# Fitting a nanobody to Paenibacillus thioredoxin

The surface this nanobody covers on Paenibacillus thioredoxin is made of helices and neighbouring loops, where nonpolar side chains lie among polar and charged ones. All structures and binding effects described here are computed predictions, and none has been measured.

Target sequence: MTGSRAGGQLEALEELKEAELLESDIPYIGRYRKQAVLFISELCGTCRVAEKMVQVAVASGLQLPVRKIGIAFAPVLRERWQIASVPCLVMLENSRPADRLYAMGSVDHIYMTLKRFEQEGS

Starting nanobody: QVQLQESGGGLVQAGGSLRLSCAASGNISSSNSSGWYRQAPGKEREFVAAIYILDYILYADSVKGRFTISRDNAKNTVYLQMNSLKPEDTAVYYCASGFSRYWGQGTQVTVSS

Residues are numbered sequentially along each chain, not by an antibody scheme. CDR1, CDR2 and CDR3 are the binder's variable loops. Each mutant is compared with the parent sequence, the best design up to that point.

## D55I, S100K and R101V

Binder D55 in CDR2 pairs its backbone with target A6, while in CDR3, S100 hydrogen-bonds to target D108 and R101 rests on target M112. What do D55I, S100K and R101V do together?

They are predicted to diminish binding. V101 still meets target M112, but I55 loses steady contact, K100 touches target D108 without a hydrogen bond, and nearby CDR2 contacts with target S4 and G8 disappear. No single replacement can be blamed.

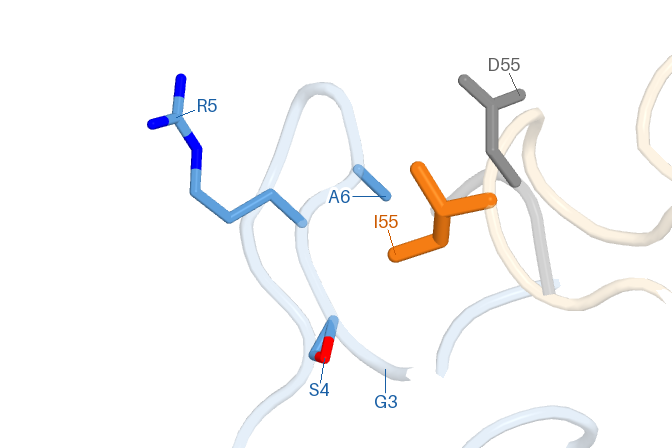
D55I near target G3, S4, R5 and A6, with the old binder laid onto the new pose (old side chain gray, new orange, target blue). Here and below, any dashes link polar atoms that lie close in one sampled model; the text goes by what most predictions agree on, which may be fewer bonds.

## F99V

Binder F99 in CDR3 nestles among target S60, V107, D108, Y111 and M112. How does F99V fare?

This mutant is a far poorer predicted binder. It cannot be placed reliably on the target, perhaps because a short, branched side chain cannot cover the surface that a flat ring does.

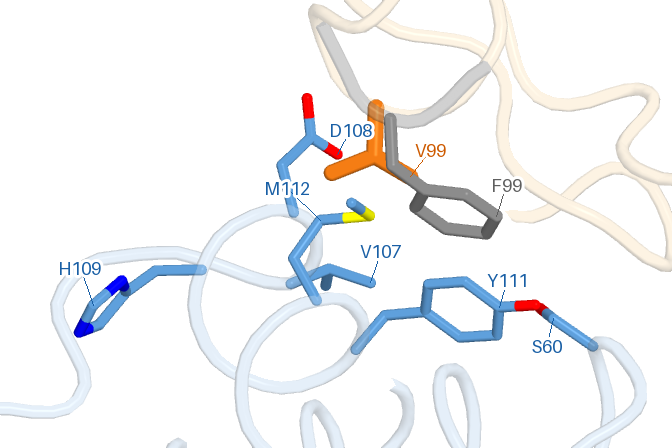
F99V laid onto the parent pose, with target S60, V107, D108, H109, Y111 and M112.

## I53H and R101W

Binder I53 in CDR2 touches target A59, and binder R101 touches target M112. What follows when I53H and R101W put rings at both sites?

The pair is expected to hurt badly. No dependable complex emerges, so contacts cannot show which replacement is responsible.

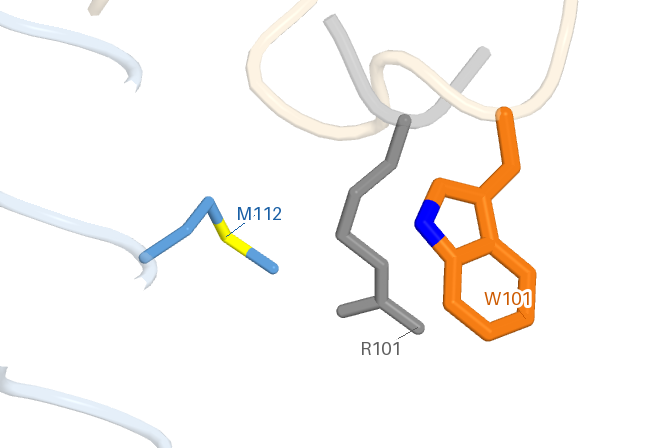
R101W laid onto the parent pose, beside target M112.

## F99Y

F99Y adds a hydroxyl to the binder ring that lies against target V107, Y111 and their neighbours. Does it matter?

The mutant is inferior by the score. Its placement is uncertain, but the hydroxyl may make the ring too long, or be costly to bury here.

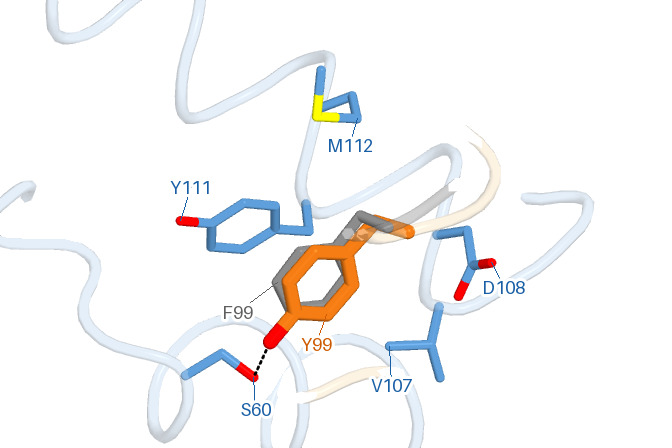
F99Y with target S60, V107, D108, Y111 and M112.

## Y52W, D55G and Y56F

In CDR2, binder Y52 covers target V56 and V107 and hydrogen-bonds to target D108. Binder D55 meets target A6, and binder Y56 meets target S4, K52 and V56. What comes of Y52W, D55G and Y56F?

Predicted binding is greatly diminished, and no trustworthy pose remains. Tryptophan's bulk, glycine's flexibility and the missing hydroxyls are all possible causes.

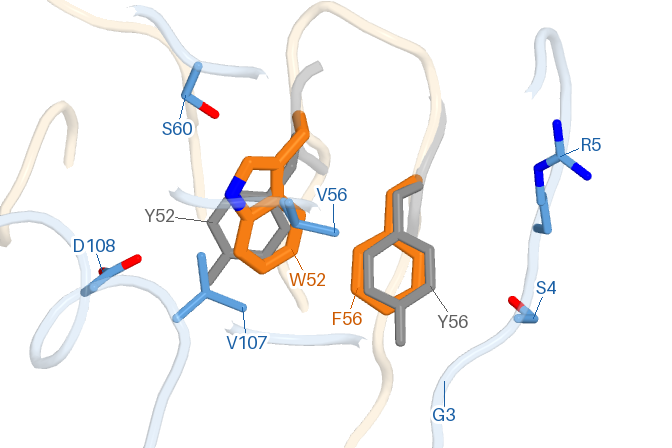
Y56F and Y52W laid onto the parent pose, with target G3, S4, R5, V56, S60, V107 and D108.

## L54A

Binder L54 in CDR2 leans on target G8. What happens when L54A shortens it?

The replacement is predicted to boost binding, and this mutant becomes the parent sequence. A54 settles against target L10, while some binder contacts with target M1, S4 and A6 fall away. A methyl group may fit beside this target loop more easily than leucine does.

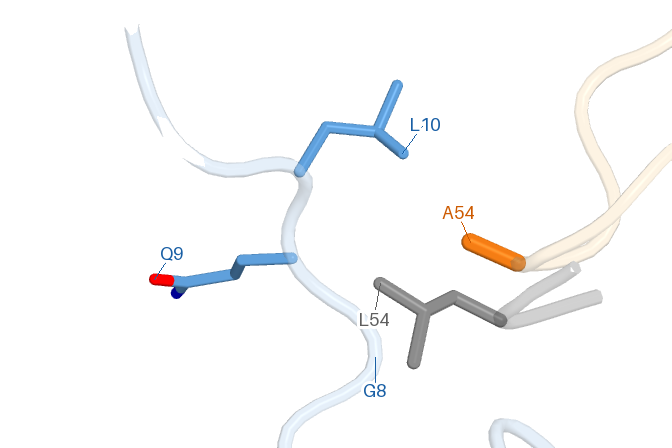
L54A with target G8, Q9 and L10.

## Y56F and F99V

Binder Y56 now touches target K52 and V56, and binder F99 touches target S60, D108, Y111 and M112. How do Y56F and F99V perform together?

They make a poorer predicted binder. F56 adds target V107 and binder F47 reaches target S106, but V99 keeps only target D108 and Y111. Since F99V is also unfavorable alone, the missing ring is the likelier cause.

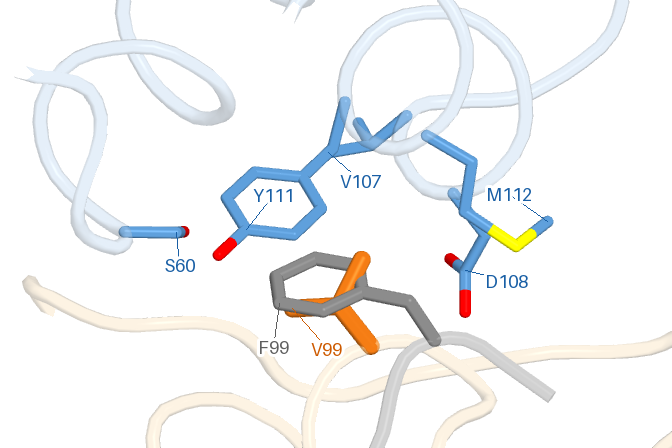
F99V with target S60, V107, D108, Y111 and M112.

## N32P

Binder N32 in CDR1 sits against target S60 and hydrogen-bonds to its backbone. What is the effect of N32P?

It is expected to hurt. Proline still touches target S60 but cannot donate a hydrogen bond, and that uncompensated loss probably explains the result.

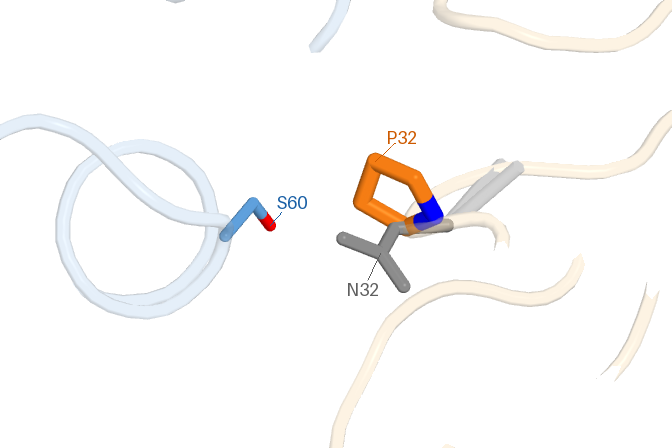
N32P beside target S60.

## Y52V, Y56K and F99N

The binder's Y52, Y56 and F99 rings span the target helices, touching K52, V56, D108 and Y111 there, among others. How does the interface respond to Y52V, Y56K and F99N?

The mutant is far inferior by the score and has no reliable pose. Removing these rings together probably strips away much of the nonpolar packing.

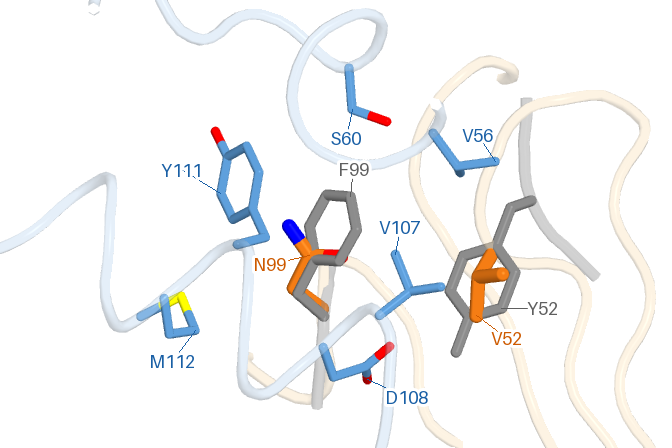
F99N and Y52V laid onto the parent pose, with target V56, S60, V107, D108, Y111 and M112.

## S33I, Y56S and L58R

Binder S33 in CDR1 grazes target D108. In CDR2, Y56 lies on target K52 and V56, and L58 just reaches target M53 and V107. Where do S33I, Y56S and L58R lead?

The result is a much poorer predicted binder, with no well-defined placement. Losing the ring or crowding the interface with larger side chains could each contribute.

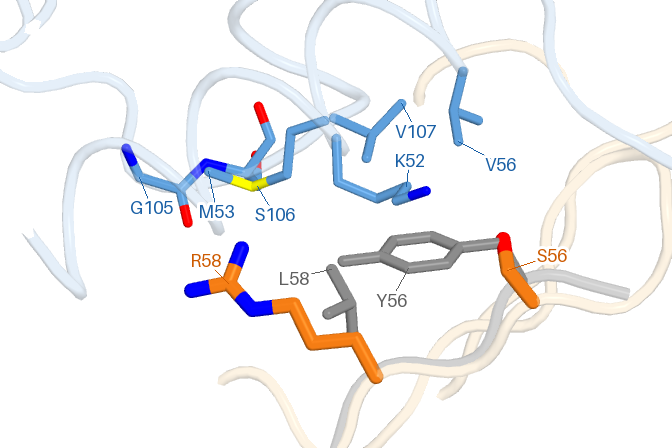
L58R and Y56S laid onto the parent pose, with target K52, M53, V56, G105, S106 and V107.

## N32P and L58Q

Binder N32 bonds to the backbone of target S60, whereas binder L58 only brushes target M53 and V107. What if N32P comes with L58Q?

The pair is superior by the score, and both replacements enter the parent sequence. In a shifted pose, Q58 hydrogen-bonds to the backbone of target G105 and V107 and rests on target S106. Binder F47 also reaches S106, binder Y56 gains target M53 and V107, and P32 hardly touches target S60.

Because N32P alone is unfavorable in the same parent, the gain points to L58Q. Glutamine's amide can both donate and accept hydrogen bonds, which probably suits this stretch of backbone.

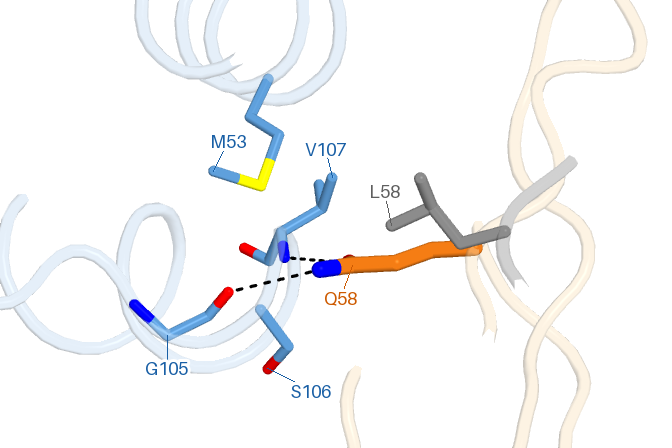
L58Q with target M53, G105, S106 and V107.

## Y52F

Binder Y52 lies against target V56, V107 and D108, hydrogen-bonding to the last. What does Y52F change by removing the hydroxyl?

It is predicted to diminish binding. The ring keeps its packing partners but loses the bond, and binder F99 slips off target V107. Binder framework residue Y37 now bonds to target D108, apparently without making up for the lost hydroxyl.

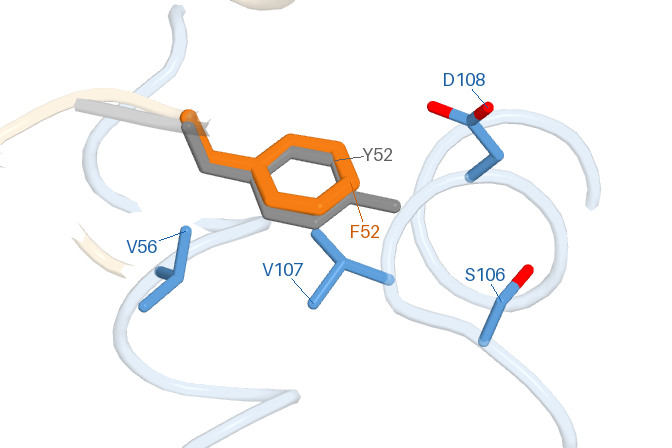
Y52F with target V56, S106, V107 and D108.

## Y52M, I53V and D55T

Binder Y52 engages target V56, V107 and D108, binder I53 meets target A59, and binder D55 skims target G7. How do Y52M, I53V and D55T turn out?

They are expected to hurt severely, and the pose becomes uncertain. Losing both ring and hydroxyl at binder position 52 is a plausible cause, though this mutant does not isolate it.

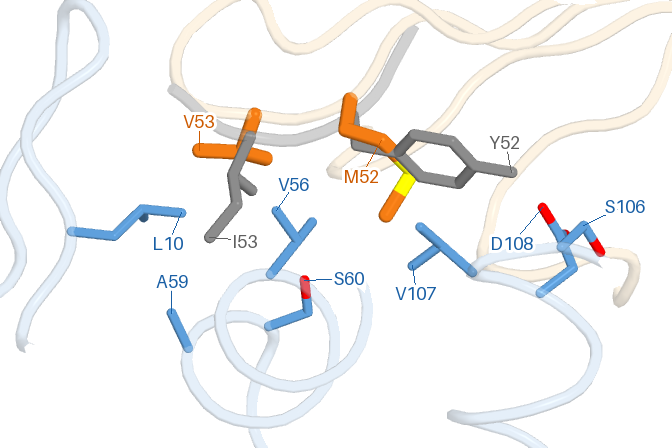
Y52M and I53V laid onto the parent pose, with target L10, V56, A59, S60, S106, V107 and D108.

## P32Q and F99H

Binder P32 lightly touches target S60, while binder F99 contacts target S60, V107, D108, Y111 and M112. What do P32Q and F99H bring?

Predicted binding is about unchanged, so the parent sequence stays. H99 hydrogen-bonds to target S60 and D108 and keeps Y111, but gives up V107 and M112. Binder Q32 rests on target S60, and binder Y37 bonds to target D108. Polar gains may offset the lost nonpolar packing.

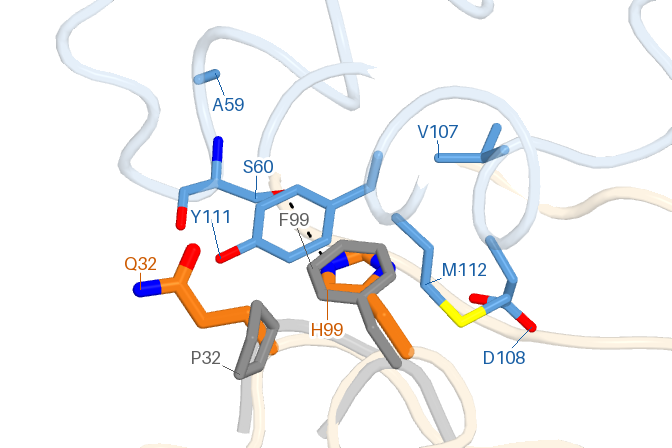
F99H and P32Q with target A59, S60, V107, D108, Y111 and M112.

## S34I, S100G and R101E

Binder S100 hydrogen-bonds to target D108, while the binder's S34 in CDR1 and R101 have no stable target contact at this stage. What results from S34I, S100G and R101E?

This mutant is a better predicted binder and becomes the parent sequence. None of the new residues touches the target steadily, although binder P32 settles onto target S60 and binder Y37 bonds to target D108. That bond also appears in mutants that do not improve, so the contacts leave the gain unexplained. A change in loop shape is one possibility.

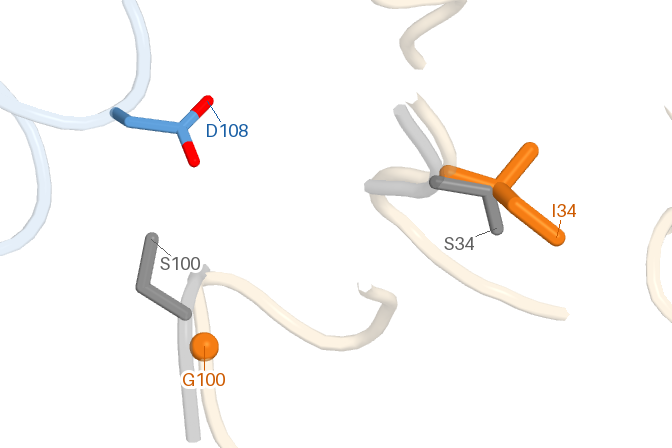
S100G and S34I with target D108.

## I53V

Binder I53 now touches target L10 and A59. Does trimming it with I53V make a difference?

The mutant is roughly level by the score and is not carried forward. V53 keeps target A59 and trades target L10 for V56, apparently an even exchange of nonpolar contacts.

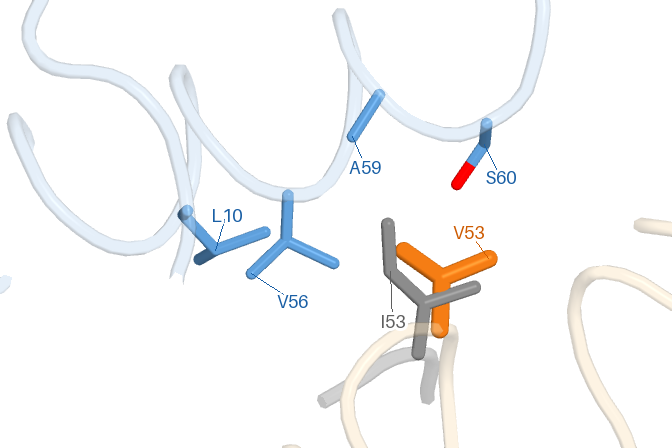
I53V with target L10, V56, A59 and S60.

## The resulting design

The best design carries N32P, S34I, L54A, L58Q, S100G and R101E. It is a far better predicted binder than the start, with a confidently modelled interface.

Final sequence: QVQLQESGGGLVQAGGSLRLSCAASGNISSSPSIGWYRQAPGKEREFVAAIYIADYIQYADSVKGRFTISRDNAKNTVYLQMNSLKPEDTAVYYCASGFGEYWGQGTQVTVSS

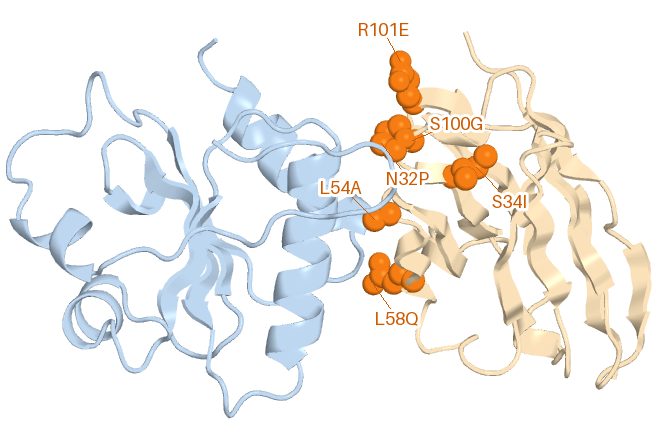
The whole final complex, with the target pale blue, the binder pale orange and side chains that differ from the start as orange spheres.

## What this target wants from a binder

The predictions favor aromatic rings across the target helices. Binder position 52 does best with tyrosine, whose ring covers target V56 and V107 while its hydroxyl bonds to target D108. Position 99 suits phenylalanine against target S60, V107, D108 and Y111, with histidine tolerated alongside P32Q. Binder Y56 covers target K52, M53, V56 and V107, although it is never replaced alone.

Around those rings, the predictions favor glutamine at binder position 58 for the backbone of target G105 and V107, a small alanine at 54 beside target G8 and L10, and isoleucine or valine at 53 against target A59.

They argue against valine or tyrosine at binder position 99, removing the hydroxyl at 52, stripping several rings at once, and giving up the N32 hydrogen bond without a compensating gain.